Single and combined swaps in a minibinder against ribosome-binding factor A

The target is ribosome-binding factor A from a candidate division WOR-3 bacterium.

Target sequence: MQHRDKRVADAIKDSVAKIVVSELSDPKIGFVTVTRCHISRDLKNATVYFSILGDETTQKQTFEHLQGARGYIRRRLGQMVVFRVLPELRFALDDMLAHEMHINEIISDLHRNEPGELD

Starting binder sequence: SLEEDLEEIEKALEELEKELEDEDEKDAVRYLLKGVELVMRLVEKSGGKNPAVKRAAKGAKAAVKMLKKEKGPKAKKAAKEFIRGLKFNIKALQ

Computed backbone of the complex, before any changes:
């Protein structure tokens, strides 16, 4: 990846993060973190990766509502950063958040961590 | 000022994130609770009206709920994601 591509991807990541944190008031959008951005080599397509804290239902709902805000986010991005061509935005869930919690680990952990330890 | 408070909280979150990298699962709960305390300080200072602070509070509530349900390595992962997410979101405010 070229240094220019990294600078563009970082600018998109930082700007989208600011928009999501400061400008979206949709109550159906939960706790969301922009973790990284990938930009295509022609700089026309950007994939913004989100980490969403919560169960699968919360993640699905939040992701759907983020998708609904994509046009607003792209317009605001173009107002915050100067691009030769404003890239199209795609949203994706980060693999780190989509990491499957294994039932075996849950059962093992319950044995070690008895309820009431936080009381 | 709010700007000074945000910088202090970001620094505290960076230290928590570093410490959490090497801690076992039981200590992860302690570190998550420290992150929740930092969120509570933000709520107090901002009066709770700032959209980003409201999101941080929503995140703290979600994180605590996950820790009550999940234990061990999954609890540590949830704590790490909460702390990291707070750091990123606090930085976005600046």
């Amino acid at each position: 990846m070229q240094h220019r591509d990294k600078r563009v991807a970082d600018a998109i990541k930082d700007s989208v993060a600011k928009i999501v944190v400061s400008e979206l008031s949709d109550p159906k959008i939960g706790f969301v973190t922009v973790t990284r951005c990938h930009i295509s080599r022609d700089l026309k397509n950007a994939t913004v990766y989100f980490s969403i804290l919560g169960d699968e239902t919360t993640q699905k709902q939040t992701f759907e509502h983020l998708q609904g805000a994509r046009g607003y986010i792209r317009r605001r991005l173009g107002q915050m950063v100067v691009f030769r061509v404003l890239p199209e935005l795609r949203f994706a869930l980060d693999d780190m958040l989509a990491h499957e919690m294994h039932i075996n680990e849950i059962i093992s952990d319950l044995h070690r961590n008895e309820p009431g330890e936080l009381d | 000022s709010l700007e000074e408070d945000l910088e202090e909280i970001e620094k505290a979150l960076e230290e928590l994130e570093k410490e959490l990298e090497d801690e076992d699962e039981k200590d992860a709960v302690r570190y998550l609770l420290k992150g929740v305390e930092l969120v509570m300080r933000l709520v107090e200072k901002s009066g709770g009206k700032n959209p980003a602070v409201k999101r941080a509070a929503k995140g703290a509530k979600a994180a605590v709920k996950m820790l009550k349900k999940e234990k061990g390595p999954k609890a540590k992962k949830a704590a790490k994601e909460f702390i990291r997410g707070l750091k990123f979101n606090i930085k976005a405010l600046q």

All structures and binding outcomes below are computer predictions, and none has been measured in an assay.

Relative to the starting binder, which is the first parent sequence, Gly59Trp seems to strongly disfavor complex formation in the predictions. Gly59, in binder helix 3, only grazes target Phe31 and Leu53, and the mutant cannot be docked with confidence. A large indole probably has no room where the helix lies so close to the target. The parent sequence is kept.

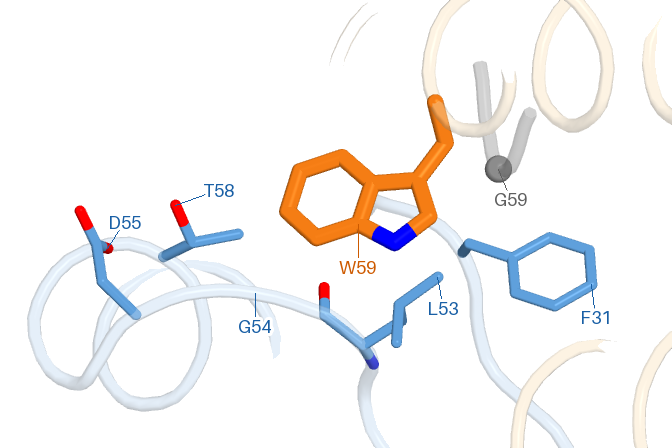
Gly59Trp laid onto the earlier pose near target Phe31 and Leu53, with the old side chain in gray, the new one in orange and target residues in blue. These views use one predicted model apiece and draw its polar contacts as dashes; some don't hold up in repeat predictions, and the text doesn't count them.

Phe82Ile/Phe88Tyr is predicted to render the binder less potent at binding the target. In binder helix 4, Phe82 rests against target Phe31 and Leu53, and Phe88 against target Thr33. The mutant has no reliable pose. A shorter, branched isoleucine may cover the hydrophobic patch poorly, but its effect cannot be separated from that of the tyrosine. Neither swap is kept.

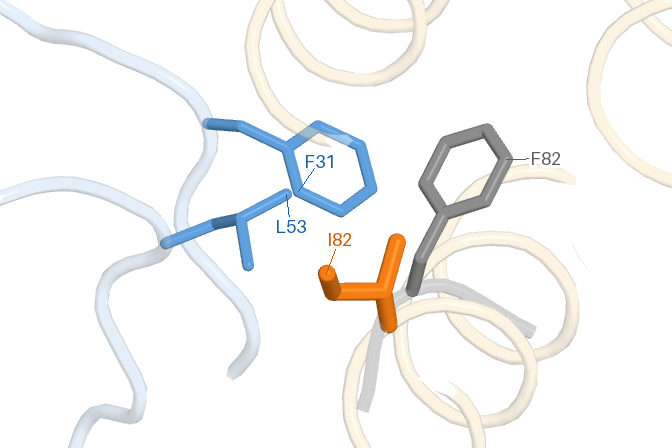
Phe82Ile laid onto the earlier pose, with target Phe31 and Leu53.

The Arg84Phe mutant's predicted affinity rises above that of the parent sequence. Arg84, in helix 4, has no lasting contact with the target, whereas phenylalanine settles against target Met96 and Leu97. The pose shifts, bringing binder Glu81 near the like-charged target Asp95. Covering the nonpolar side chains plausibly outweighs that repulsion, and this mutant becomes the parent sequence.

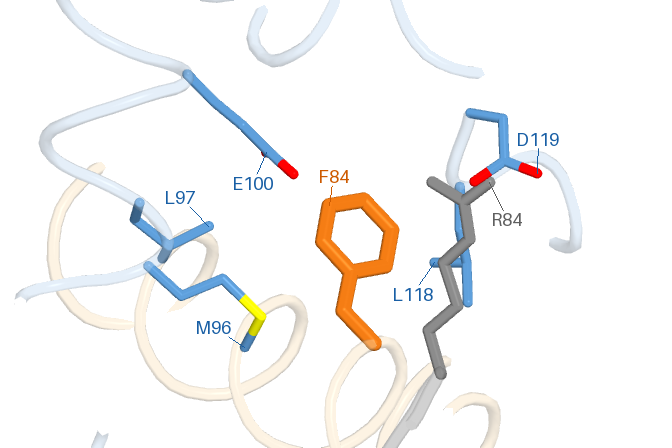
Arg84Phe, with the old binder laid onto the new pose near target Met96, Leu97 and Glu100.

Gly85Ser seems to strongly disfavor the modelled complex. Gly85, in helix 4, lightly brushes target Phe31, Thr33 and Met96, and the serine mutant has no dependable placement. Even a small side chain may obstruct the close approach that glycine allows, so the swap is dropped.

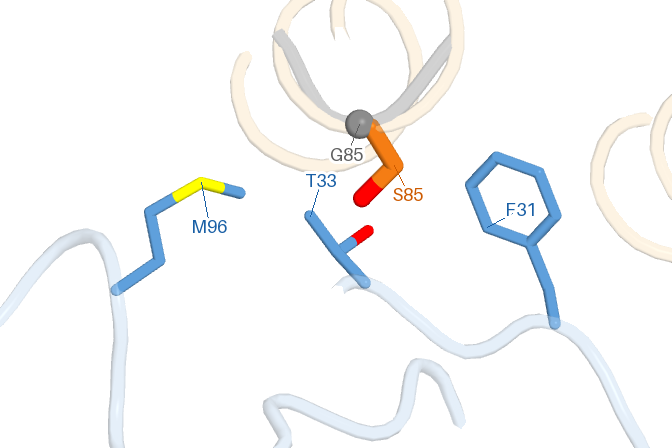
Gly85Ser laid onto the earlier pose, with target Phe31, Thr33 and Met96.

Gly85Ile is expected to make the binder far less potent. Where glycine only skims the surface, isoleucine presses against target Phe31, Val32, Thr33, Ile52 and Leu53. The pose moves, however: binder Phe82 leaves target Leu53, and binder Arg55 trades its hydrogen bond to the target Gly30 backbone for packing. Since polar and nonpolar replacements both fare badly, the likely problem is bulk, which the new contacts do not offset. Glycine stays.

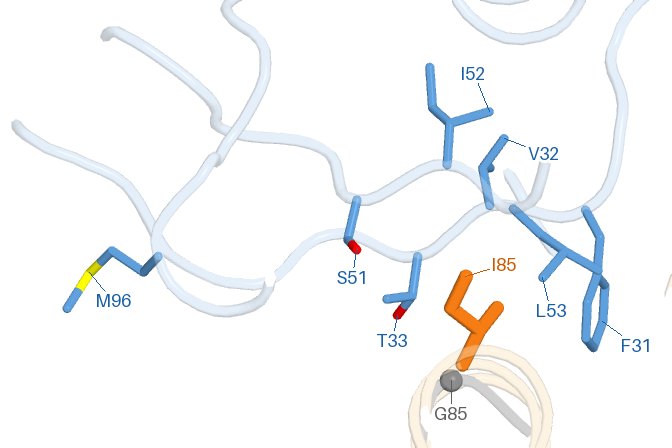
Gly85Ile with target Phe31, Val32, Thr33, Ile52 and Leu53.

The computed affinity of Glu3Ile/Lys71Pro/Phe84Arg sinks far below that of the parent sequence. Binder positions 3, in helix 1, and 71, in a loop, have no stable target contact before or after. Restoring Arg84 removes the packing on target Met96 and Leu97, and in the shifted pose binder Arg55 loses hydrogen bonds to the target backbone at Ile29 and Gly30. The result fits the earlier benefit of Phe84, although the other swaps may contribute. None is kept.

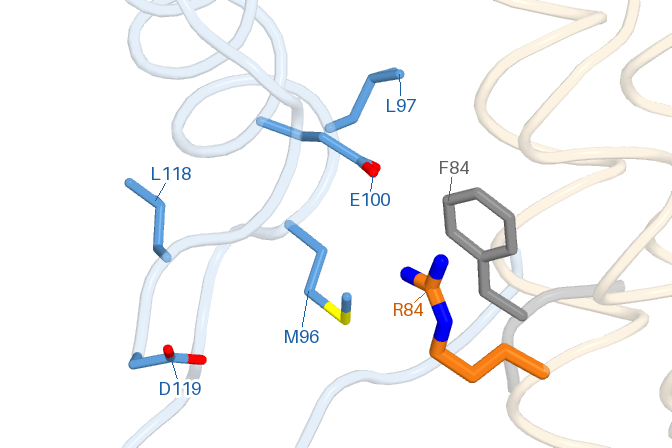
Phe84Arg with target Met96, Leu97 and Glu100.

Relative to the parent sequence, Asn50Met seems to favor the predicted complex. Neither residue at this binder loop position steadily touches the target. Its neighbor Pro51 now meets target Ser25, while binder Arg55 packs against target Gly30 and gives up its hydrogen bonds to the Ile29 and Gly30 backbone. The gain may come indirectly from reseating the start of helix 3, but the contacts do not clearly explain it. Met50 is carried forward.

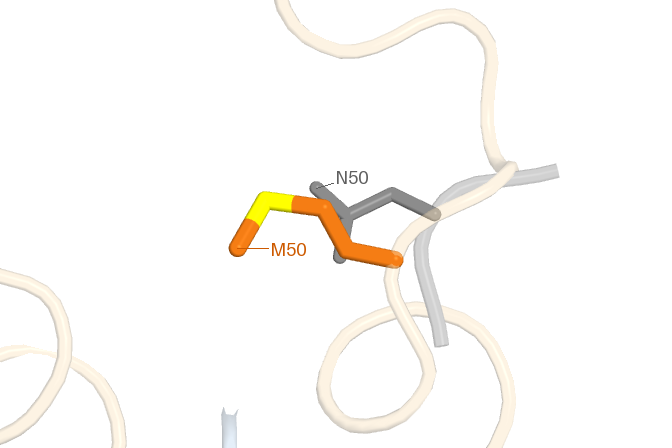
Asn50Met, with the old binder laid onto the new pose and no target residue close enough to be drawn.

Pro51Tyr/Glu81Arg/Leu86Val renders the binder much less potent in the model. Pro51, in helix 3, lies against target Leu24 and Ser25; tyrosine keeps these contacts and adds packing and a backbone hydrogen bond at target Ser22. In helix 4, Arg81 removes the like-charge pairing with target Asp95 but makes only glancing contacts, and Val86 sits more firmly on target Phe31 than leucine does. Binder Tyr31 loses target Ile107. These mostly favorable-looking changes do not explain so large a decline, and all the swaps are discarded.

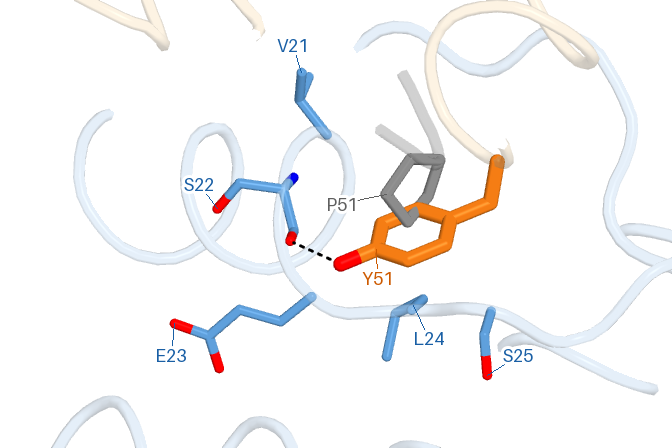
Pro51Tyr with target Ser22, Leu24 and Ser25.

The Glu7Lys/Lys58Arg mutant's expected affinity falls well below that of the parent sequence. Glu7, in helix 1, has no regular target contact, while Lys58, in helix 3, donates a hydrogen bond to the backbone of target Pro27. No trustworthy pose emerges for the mutant. Arginine keeps the charge, but its broader guanidinium group may fit this target loop poorly. The parent sequence is unchanged.

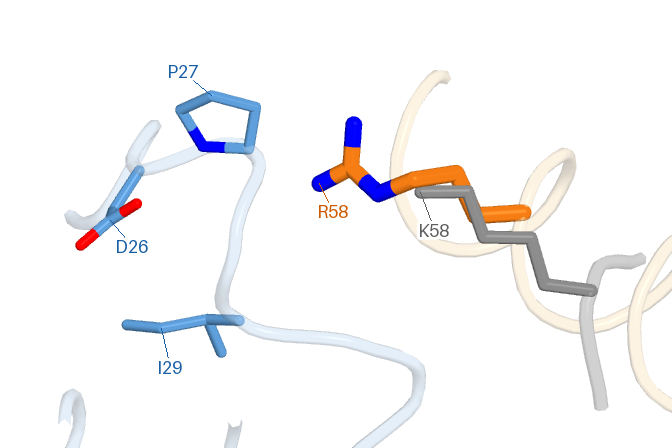
Lys58Arg with target Asp26, Pro27 and Ile29.

Lys77Ala/Gly85Ser appears to strongly disfavor complex formation in the model. In helix 4, position 77 moves from target Leu97 to Met101, and Ser85 replaces the light touch of glycine with packing on target Phe31 and a hydrogen bond to Thr33. The pose shifts, and binder Tyr31, Leu38 and Met66 lose target Ile107, Leu110 and Gly54, respectively. Because Gly85Ser is also harmful alone, it is the likelier cause, despite its hydrogen bond. The mutant is set aside.

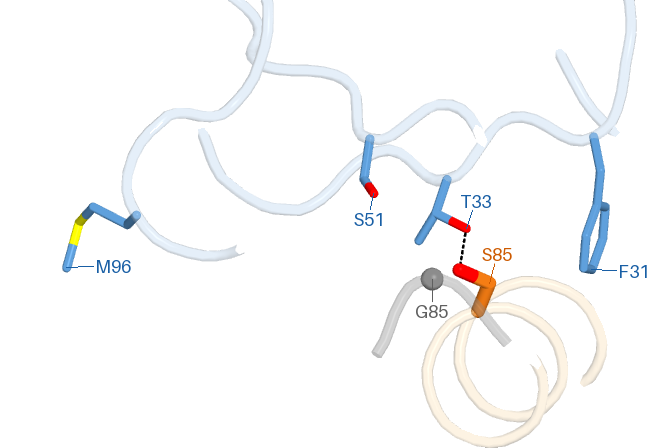
Gly85Ser with target Phe31, Thr33 and Met96.

Glu3Gln/Lys77Ala/Phe88Ala is predicted to render the binder more potent. Position 3 still makes no steady target contact. The alanines in helix 4 reduce packing on target Leu97 and Thr33 to slight touches, and the binder repositions: Phe84 reaches target Thr33, Glu81 hydrogen-bonds to target Ser51, and Lys74 meets target Met101. Smaller side chains may let the helix seat better, though no single swap can be credited. The contacts of binder Tyr31, Leu38 and Met66 lost in the previous mutant are lost here too, so they seem dispensable. This mutant becomes the parent sequence.

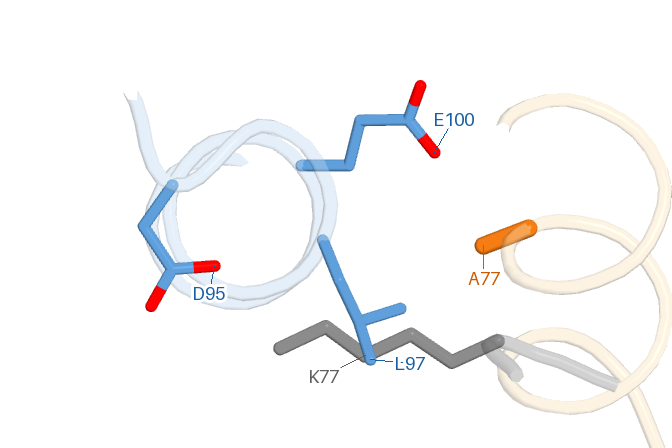
Lys77Ala with target Asp95, Leu97 and Glu100.

The Ala63Met mutant's computed affinity stays about level with that of the parent sequence. Ala63, in helix 3, just reaches target Leu53, and methionine packs against it, but binder Ala62 and Met66 lose their hold on the same leucine. Even with some gains elsewhere, including on target Phe31, the swap appears to redistribute packing without improving it. Ala63 is retained.

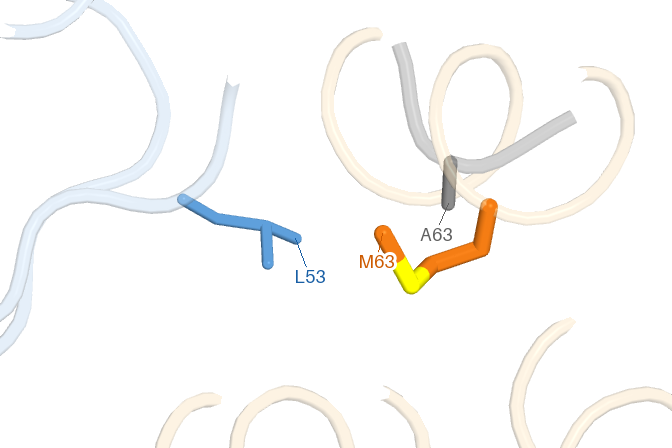
Ala63Met with target Leu53.

Relative to the parent sequence, Glu7Lys/Lys87Arg seems to favor the computed complex. Neither binder position, in helix 1 or helix 4, engages the target steadily before or after, so the contacts do not explain the gain. An effect on overall charge or on the binder's own fold is possible. Both swaps are carried forward. The tolerance of Lys7 here also points to Lys58Arg as the likelier liability in the earlier pair, although the backgrounds differ.

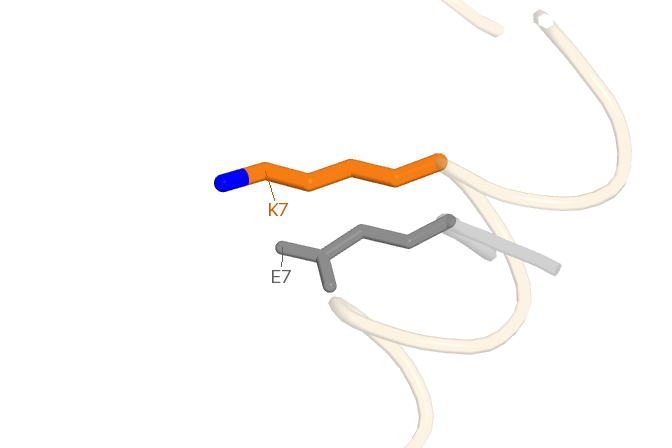
Glu7Lys, with no target residue close enough to be drawn.

Arg55Lys/Asn89His is expected to leave the binder far less potent. Arg55, in helix 3, hydrogen-bonds to the target backbone at Val20 and Leu24 and lies against Ile29 and Gly30. Lysine keeps the Leu24 bond but otherwise only packs on target Val21. In helix 4, His89 keeps asparagine's contact with target Val21 and adds Phe31, but loses the hydrogen bond to the Val32 backbone. Binder Ala92 and Leu93 also lift off target Ala17 and Val21. Guanidinium and amide groups probably suit these backbone sites better, though the swaps are not tested separately. Neither is kept.

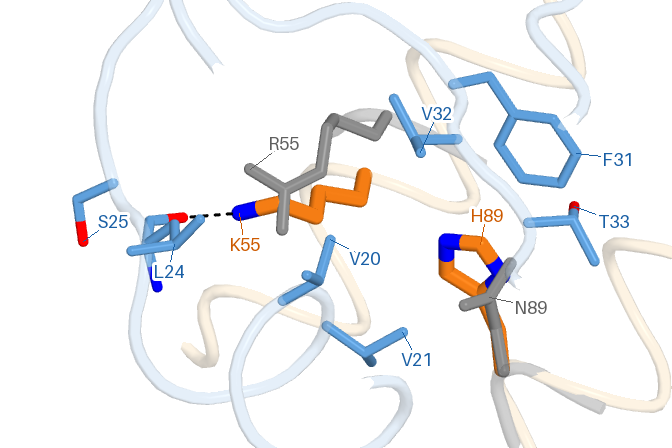
Arg55Lys/Asn89His with target Val20, Val21, Leu24, Phe31 and Val32.

The modelled affinity of Ala77Lys/Asn89His drops far below that of the parent sequence. Ala77, which in the parent sequence now rests on target Leu97 and Glu100, gives way to a lysine lying against target Ala98 and Met101. His89 again gains target Phe31 and forfeits the bond to the Val32 backbone. Binder Arg55, though unchanged, moves its hydrogen bond from target Val20 to Ile29. His89 is common to both this and the previous mutant, which suggests that the asparagine matters without isolating it. The parent sequence stands.

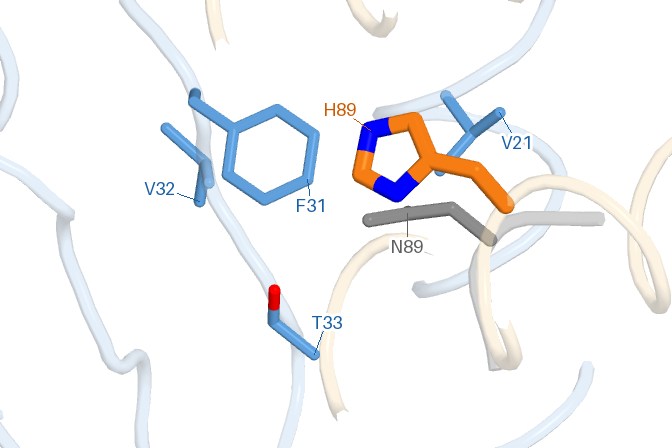
Asn89His with target Val21, Phe31, Val32 and Thr33.

Asp27Glu seems to leave predicted complex formation essentially unaffected. This position in binder helix 2 has no persistent target contact with either residue, and the swap preserves the charge while adding only a methylene group. It is not adopted.

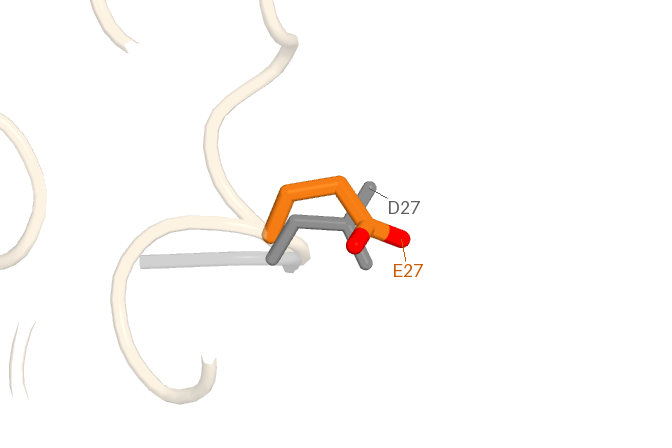
Asp27Glu, with no target residue close enough to be drawn.

Asp27Glu/Lys65Glu is predicted to render the binder neither more nor less potent. Position 65, in helix 3, lacks a steady target contact before and after, as does position 27. Since Asp27Glu alone is neutral, the charge reversal at 65 appears to be tolerated as well. The parent sequence is again kept.

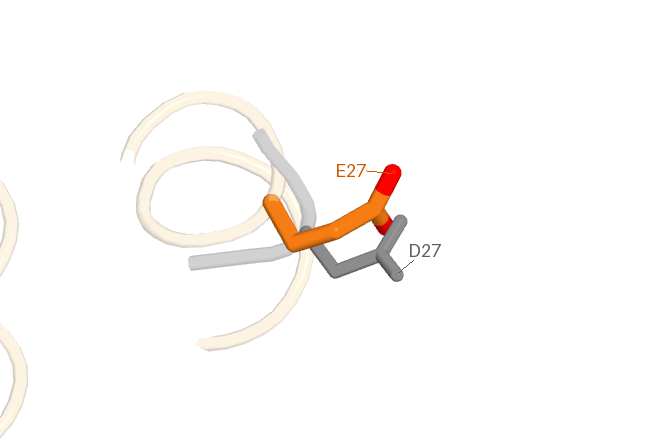
Asp27Glu in the Asp27Glu/Lys65Glu mutant, with no target residue close enough to be drawn.

The best design overall carries Glu3Gln/Glu7Lys/Asn50Met/Lys77Ala/Arg84Phe/Lys87Arg/Phe88Ala. It is predicted to bind far better than the starting binder, and its interface is modelled with confidence.

Final binder sequence: SLQEDLKEIEKALEELEKELEDEDEKDAVRYLLKGVELVMRLVEKSGGKMPAVKRAAKGAKAAVKMLKKEKGPKAKAAAKEFIFGLRANIKALQ

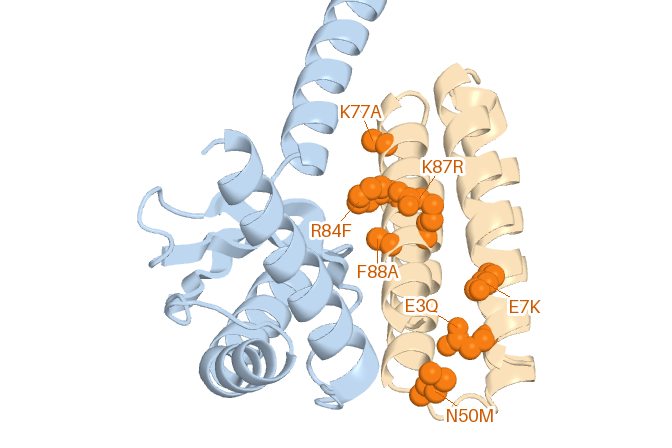
The final complex, with the target in pale blue, the binder in pale orange and side chains that differ from the start as orange spheres.

The predictions favor a binder whose helices 3 and 4 cover the target's nonpolar surface and supply hydrogen bonds to its exposed backbone. Binder Phe82 covers target Phe31 and Leu53, with Ala62 and Met66 also on Leu53, while Ala52, Ala92 and Leu93 gather around target Val21. Phenylalanine is preferred to arginine at binder position 84, and finally rests on target Thr33. The favored backbone partners are binder Arg55 for target Val20 and Leu24, Lys58 for Pro27, and Asn89 for Val32, although the evidence for each comes from combined swaps. Binder Glu81 adds a hydrogen bond to target Ser51, and Lys80 a salt bridge to target Glu100.

The predictions also favor leaving room where the helices approach the target, with glycine at binder positions 59 and 85 and, less certainly, alanine at 77 and 88. They argue against bulk at 59, even a small side chain at 85, and seemingly conservative replacements of the backbone-binding residues. Extra contacts alone are a poor guide, since several mutants gain them and are still predicted to bind much less well.